The starting design was an antibody Fv modelled against the RNA-binding protein Hfq from Pseudomonas syringae pv. tomato. Its heavy chain lay mainly across the target's strands, and its light chain gathered around a short helix and a nearby loop.

Target sequence: MSKGHSLQDPYLNTLRKEKVGVSIYLVNGIKLQGTIESFDQFVILLKNTVSQMVYKHAISTVVPVRPIRLPSATDADGADAEPGNA

Starting design: VH: QVQLVQSGAEVKKPGASVKVSCKASGYTFTSSIIHWVRQAPGQGLEWMGYIHPRFNYAEYNQKFKDRVTMTRDTSTSTVYMELSSLRSEDTAVYYCARLDPKDMSLDYWGQGTLVTVSS VL: DVVMTQSPLSLPVTLGQPASISCRSSQSLLDSDGNNLLHWFQQRPGQSPRRLIYKASNRDSGVPDRFSGSGSGTDFTLKISRVEAEDVGVYYCSQSLQPLLTFGGGTKVEIK

Structure prediction before any mutation:
């Protein structure tokens, strides 16, 4: 899975809406686990026993505990991606 | 232009509380995190915590966790830091600073609020 | 937590001479895009801190080009090529790789 701009859009939103458990691996080797409570352009709020904020730039990879189905696998792969970095 | 304007200096007795305000302008208030940093006389910078106004979510330095509360009011674009059970060692200048989401660094700082705790 | 260590703590320097300040972190400050999330701040006497260098080597707007930042990973340096009287103050490094910010202890630059 990708962590770049795809982490901001349908992928993260699907994980959040379906409450899919995730493992988030940080660039410093730390592994975090929980569900995505909310997110914006630069942070993810991850929830397990407590909530914690994770900077997207510190994430190496996000691994869901189960496969997820993206909203569209067709011509919308880049067309509906909003360039949220402004 | 971005500005962070803090409330005025305060003199407090040990055991009291202080609430410092930081009014933001010149940017979308909910798009950035606000950090609080203090500096005791003649000493370095000490990080106290942050608040993310969009999520109304705060995390604190463990040293202050039981005595500090950070809140915000989106209608006035203002964050607050309240420190309770004051001690003389809490005498310091308290700064708010914005974390720039593009550079992930503290690009604008408030003017500072001196809090003096004396018996 | 990320520990930031600055040296020296005090740096007396002759006007017009170079100054060099070291900052070392307890872990790498490289983010997922290869940026070093290490920043330098200047605090002149009686003033708030001011951003000087961000992401290790980028000068903030209005910062003279005699200031430069370098380094990567865990070892970083702030250099002033020719110290001027207005450069007196305390310099701090800080990291923003993690939400819990940490600062170096500061380096006081003064004219001897």
């Amino acid at each position: 899975m990708s962590k770049g701009h795809s982490l901001q859009d349908p992928y993260l939103n699907t994980l959040r809406k379906e409450k899919v458990g995730v493992s988030i691996y940080l660039v410093n080797g730390i592994k975090l686990q929980g569900t995505i409570e909310s997110f914006d352009q630069f942070v993810i709020l991850l929830k397990n026993t407590v909530s914690q904020m994770v900077y997207k730039h510190a994430i190496s990879t996000v691994v869901p505990v189960r496969p997820i189905r993206l909203p569209s696998a067709t011509d919308a792969d880049g067309a509906d991606a909003e360039p949220g970095n402004a | 232009q971005v500005q962070l304007v803090q409330s005025g200096a305060e003199v407090k007795k040990p055991g009291a509380s202080v609430k410092v305000s930081c009014k933001a302008s010149g940017y979308t208030f909910t798009s950035s995190i606000i950090h609080w940093v203090r500096q005791a006389p003649g000493q370095g910078l000490e990080w106290m915590g942050y608040i993310h106004p969009r999520f109304n979510y705060a995390e604190y330095n463990q040293k202050f966790k039981d005595r500090v509360t950070m809140t915000r009011d989106t209608s006035t674009s203002t964050v607050y830091m309240e420190l309770s059970s004051l001690r003389s060692e809490d005498t310091a200048v308290y700064y708010c600073a914005r974390l720039d989401p593009k550079d992930m660094s503290l690009d604008y700082w408030g003017q500072g609020t001196l809090v003096t705790v004396s018996s | 937590d990320v520990v930031m260590t600055q040296s020296p703590l005090s740096l007396p320097v002759t006007l017009g001479q170079p100054a060099s300040i070291s900052c070392r972190s307890s872990q790498s400050l490289l983010d997922s895009d290869g940026n070093n999330l290490l920043h330098w701040f200047q605090q002149r006497p009686g003033q708030s801190p001011r951003r000087l260098i961000y992401k290790a080597s980028n000068r903030d707007s209005g910062v003279p080009d005699r200031f430069s930042g370098s380094g990567s990973g865990t070892d970083f340096t702030l250099k002033i090529s020719r110290v001027e009287a207005e450069d007196v103050g305390v310099y701090y490094c800080s990291q923003s790789l993690q939400p819990l910010l940490t600062f170096g202890g500061g380096t006081k630059v003064e004219i001897k």

Binder residues carry the prefix H: (heavy) or L: (light) and are numbered sequentially along each chain; unprefixed residues belong to Hfq. In CDR-H2, H:Y50, H:H52 and H:Y57 surrounded M53, while H:F55 covered S38, F39, D40 and V43. CDR-H3 reached F42, Y55 and H57. Both CDR-L1 and CDR-L3 converged on H57, and L:Q27 hydrogen-bonded to N28. All structures and binding outcomes described here were computational predictions, and none was measured.

Round 1 combined L:D31Y and L:S32D in CDR-L1, where the aspartate had rested against H57 and the serine had hydrogen-bonded to its backbone. The pair was predicted to be severely damaging and was discarded. No reliable pose emerged, and this round could not separate the two effects.

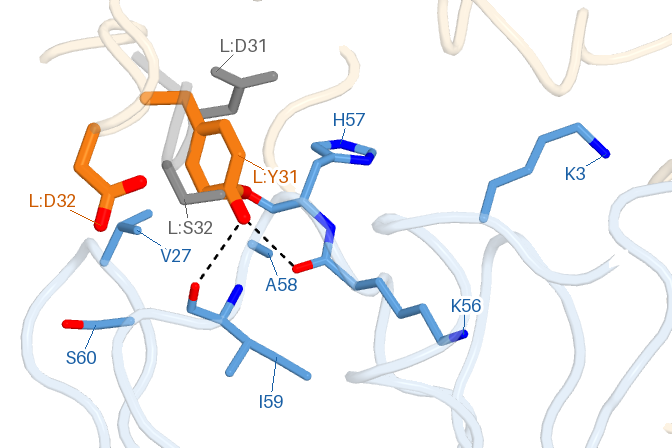
L:D31Y and L:S32D are shown near K3, V27 and K56 to S60, with old side chains in gray, new ones in orange and target residues in blue. In every panel, a dashed line is a polar contact in that particular model; the description keeps to bonds found in a majority of the models.

In round 2, L:P99Y replaced a CDR-L3 proline that lay against M53 and Y55. The variant ranked far lower than the running best, still the starting design. It could not be placed with confidence, perhaps because the loop needed proline's compact shape or restricted backbone.

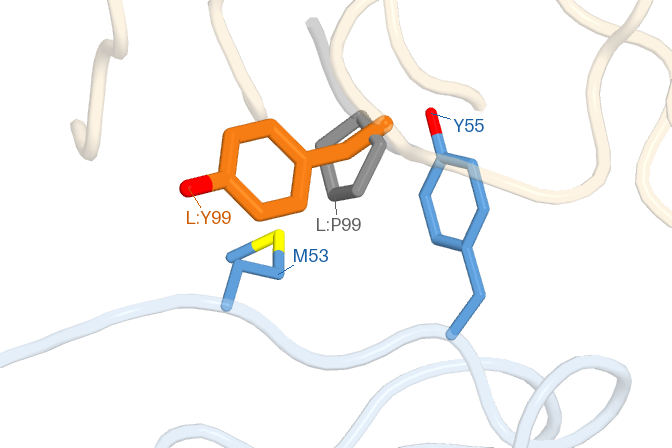
L:P99Y is shown with M53 and Y55.

Round 3 paired L:D31Y, at the H57 contact, with L:Q98I, at a CDR-L3 glutamine that grazed N28 and Y55. The modelled interface deteriorated sharply, leaving no dependable pose. Suspicion fell on the tyrosine shared with round 1, although the isoleucine could also have contributed.

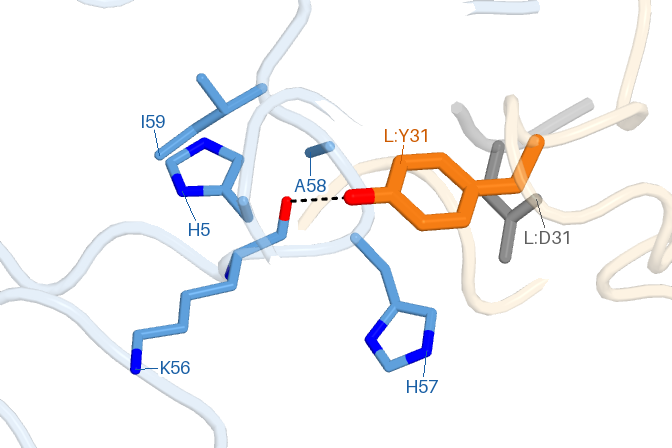
L:D31Y is shown with H5 and K56 to I59.

Round 4 introduced L:L97Y. This CDR-L3 leucine had sat against V27 and A58, with its backbone hydrogen-bonded to H57. The replacement was predicted to destabilize the complex greatly. Its binding mode was uncertain, but a patch of two small aliphatic residues plausibly suited leucine better than a long, rigid ring.

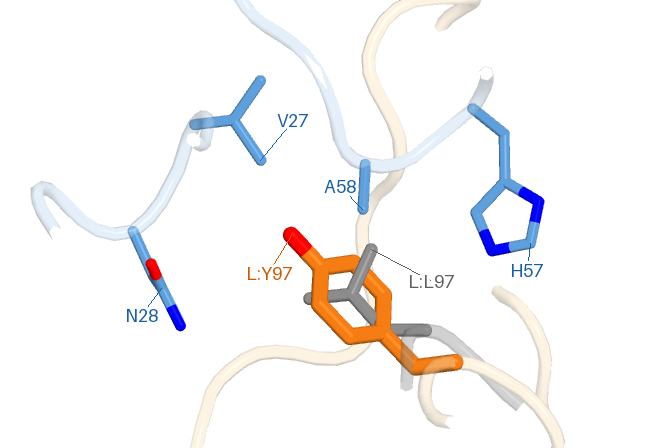
L:L97Y is shown with V27, N28, H57 and A58.

Round 5 tested L:D31H alone, changing the aspartate beside H57. The variant was far inferior by the score and had no trustworthy pose. One replacement here thus sufficed for a large loss, possibly through added ring bulk or removal of the negative charge.

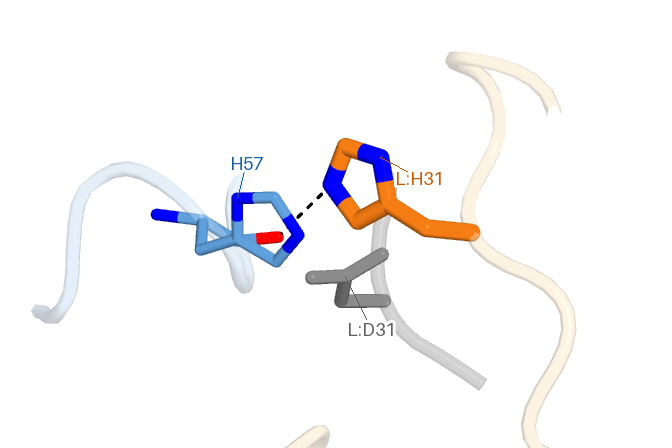
L:D31H is shown beside H57.

Round 6 isolated L:S32D, at the serine bonded to the H57 backbone. It was predicted to be tolerated, ranking about level with the running best, and was not retained. The aspartate kept the backbone-to-backbone bond, formed a salt bridge with K3 and touched V27 and I59, gains perhaps offset by loss of serine's other hydrogen bond. This result implicated L:D31Y as the main liability in round 1.

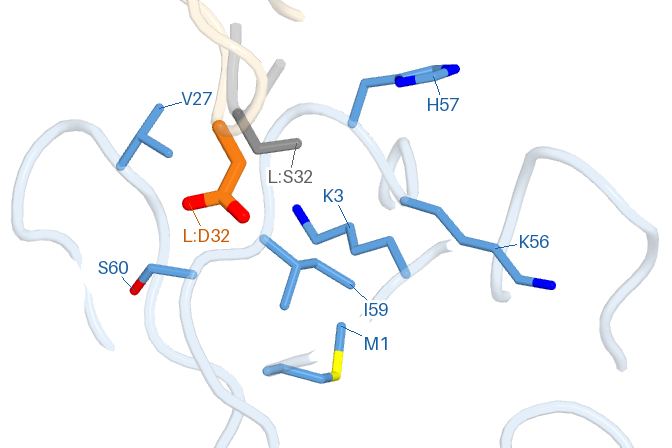
L:S32D is shown with neighbours including K3, V27, H57 and I59.

In round 7, L:S32N replaced the same H57-bonded serine. The modelled interface improved, and the variant became the running best. Asparagine preserved the backbone-to-backbone bond, leaned on H57 and hydrogen-bonded to the backbones of K56, H57 and I59. Its amide can donate hydrogen bonds, unlike a carboxylate, and reaches farther than a serine hydroxyl, which probably suited this stretch of main chain.

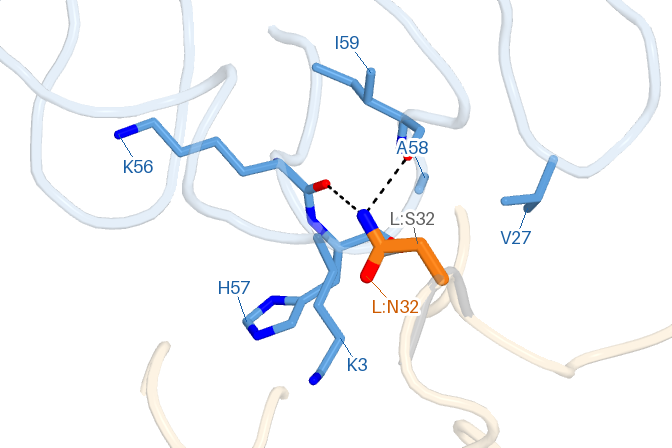
L:S32N is shown with K3, V27 and K56 to I59.

Round 8 made the replacement L:Q98L, where glutamine had only brushed L26, N28 and Y55. The variant ranked higher and was carried forward. Leucine remained peripheral, adding just a faint contact with A58. A nonpolar side chain may have suited these surroundings, but the contacts did not clearly explain the gain.

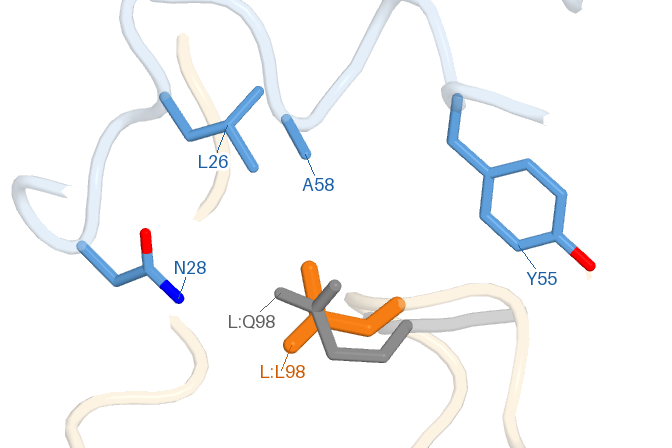
L:Q98L is shown with L26, N28, Y55 and A58.

In round 9, H:L99F enlarged a CDR-H3 leucine that scarcely reached Y55. The replacement was predicted to be damaging and was dropped. Phenylalanine did settle against Y55, while H:I33 gained contact with M53 and L:D31 a hydrogen bond to H57. However, H:H52 lost its packing against M53, and both L:L37 and L:S96 lost interactions with H57. The ring apparently improved its own fit at the expense of the surrounding interface.

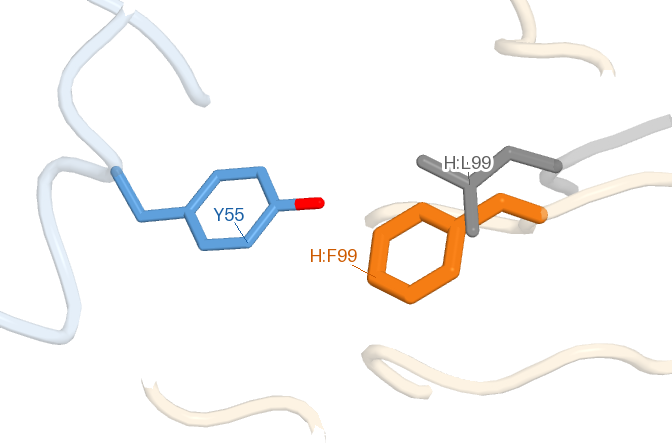
H:L99F is shown beside Y55.

Round 10 joined H:L99W, at that marginal Y55 contact, with L:L97V, at the leucine against V27 and A58. This variant ranked far lower, and its placement was unresolved. Tryptophan might have crowded the interface, or valine might have fallen short of its partners; neither was tested alone.

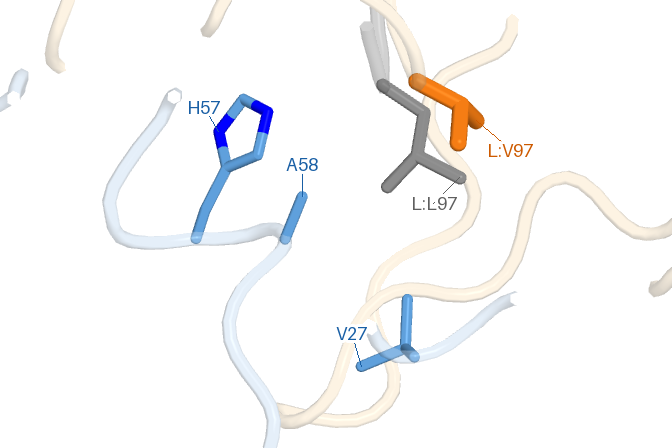
L:L97V is shown overlaid on the earlier design's pose, with V27, H57 and A58.

Round 11 exchanged the aspartate against H57 through L:D31F. The modelled interface deteriorated greatly, with no credible pose. Since phenylalanine lacks a hydroxyl, the earlier difficulty with tyrosine was unlikely to stem from that group alone.

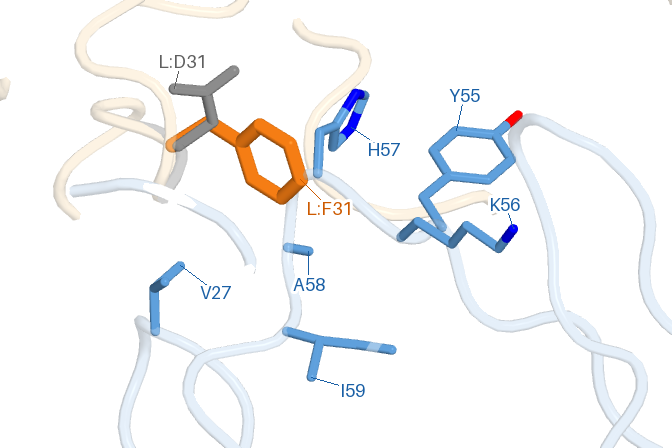
L:D31F is shown overlaid on the earlier design's pose, with V27 and Y55 to I59.

Round 12 combined H:Y57F and H:P101N. The CDR-H2 tyrosine had covered L45, S51, Q52 and M53 and hydrogen-bonded to the S51 backbone, while the CDR-H3 proline had touched F42. The pair was predicted to be advantageous, and both entered the running best. Phenylalanine kept the packing without the hydrogen bond, suggesting that the bond was dispensable, and asparagine still met F42. These contacts left the gain unexplained, and neither replacement could be credited individually.

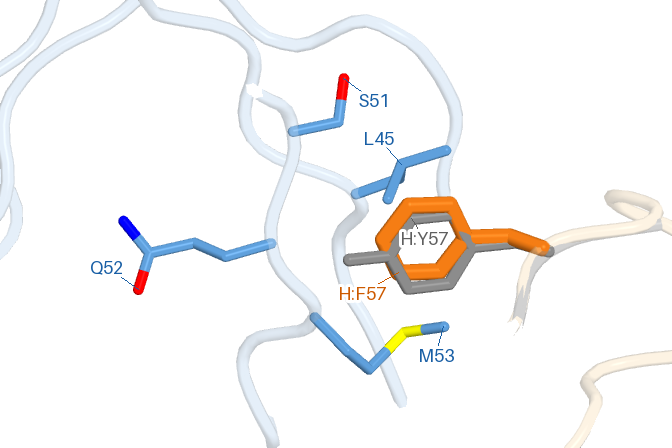
H:Y57F is shown with L45, S51, Q52 and M53.

Round 13 applied L:D31F to the updated running best, in which the aspartate still touched H57. The result was far inferior by the score. Here the ring lay against V27 and H57, and H:L99 and L:L97 gained packing with Y55 and N28, respectively. Yet L:N32 lost its bond to the K56 backbone and its backbone-to-backbone bond with H57, and H:M104 lost contact with F42. A ring at this position probably disturbed the adjacent hydrogen-bond network.

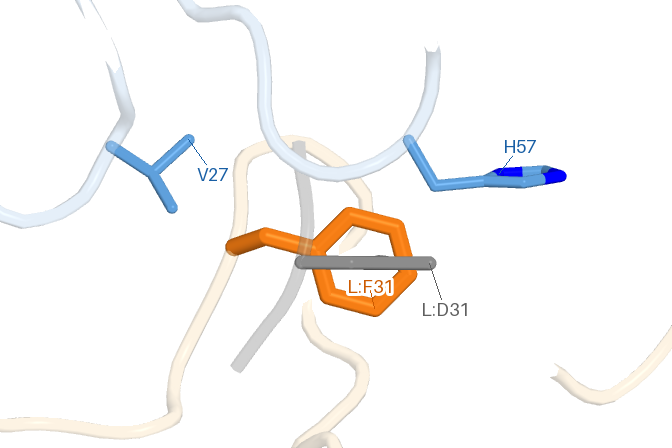
L:D31F is shown with V27 and H57.

In round 14, L:P99W replaced the proline against M53 and Y55. It was predicted to destabilize the complex severely. Tryptophan contacted target residues L26, L32, V54 and Y55 but no longer M53. Elsewhere, H:F55 parted from L45, H:M104 parted from F42, and L:N32 lost a hydrogen bond to the H57 backbone. As with tyrosine, a large aromatic seemed incompatible with the close fit that proline allowed.

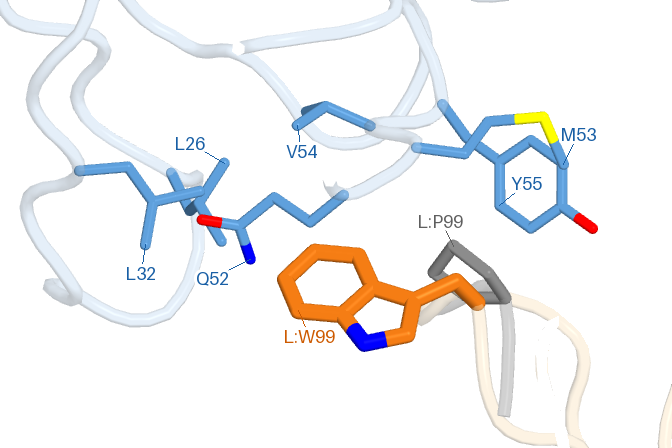
L:P99W is shown with target residues L26, L32 and Q52 to Y55.

Round 15 tested H:H52S, at a CDR-H2 histidine that had hydrogen-bonded to D40 and pressed against M53. The ranking was essentially unchanged, and the replacement was not kept. Serine lost the D40 bond and only skimmed M53, while H:M104 lost its F42 contact, suggesting that these interactions contributed little on balance.

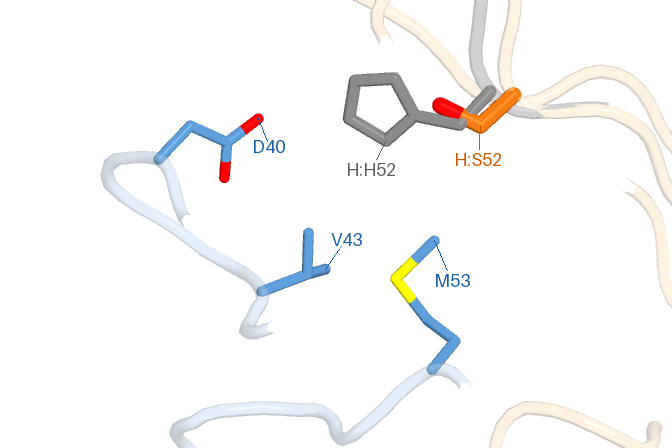
H:H52S is shown with D40, V43 and M53.

The best design overall came from round 12 and carried L:S32N, L:Q98L, H:Y57F and H:P101N. It ranked far higher than the start, and its confidently predicted interface also included a salt bridge between L:D33 and K3.

Final design: VH: QVQLVQSGAEVKKPGASVKVSCKASGYTFTSSIIHWVRQAPGQGLEWMGYIHPRFNFAEYNQKFKDRVTMTRDTSTSTVYMELSSLRSEDTAVYYCARLDNKDMSLDYWGQGTLVTVSS VL: DVVMTQSPLSLPVTLGQPASISCRSSQSLLDNDGNNLLHWFQQRPGQSPRRLIYKASNRDSGVPDRFSGSGSGTDFTLKISRVEAEDVGVYYCSQSLLPLLTFGGGTKVEIK

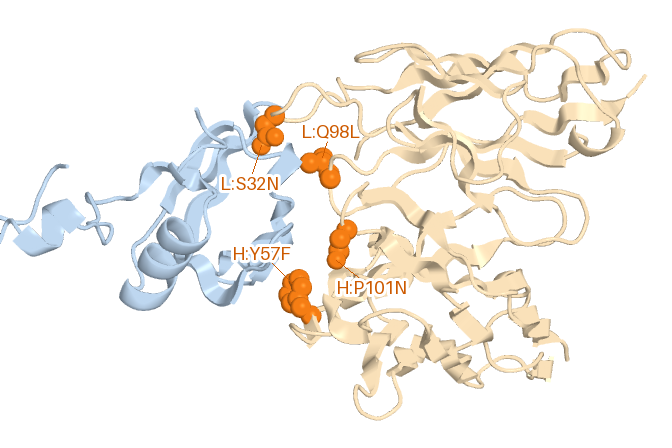
The whole final complex is shown with Hfq in pale blue, the binder in pale orange and side chains that differ from the start as orange spheres.

Taken together, the predictions favored a binder that engaged the backbone around H57 with hydrogen bonds and covered the strand surface around M53 with aromatics. On the light chain, this meant an amide at L:N32, a small acidic side chain at L:D31, leucines at L:L97 and L:L98, and a compact proline at L:P99. On the heavy chain, H:Y50, H:F55 and H:F57 supplied the aromatic cover, with H:F57 favored only as tested alongside H:N101, whereas H:H52 tolerated a smaller polar residue. The predictions disfavored rings in place of L:D31 and aromatics in place of L:L97, L:P99 or H:L99. Wherever such variants could be modelled, their new packing came at the cost of existing hydrogen bonds around H57.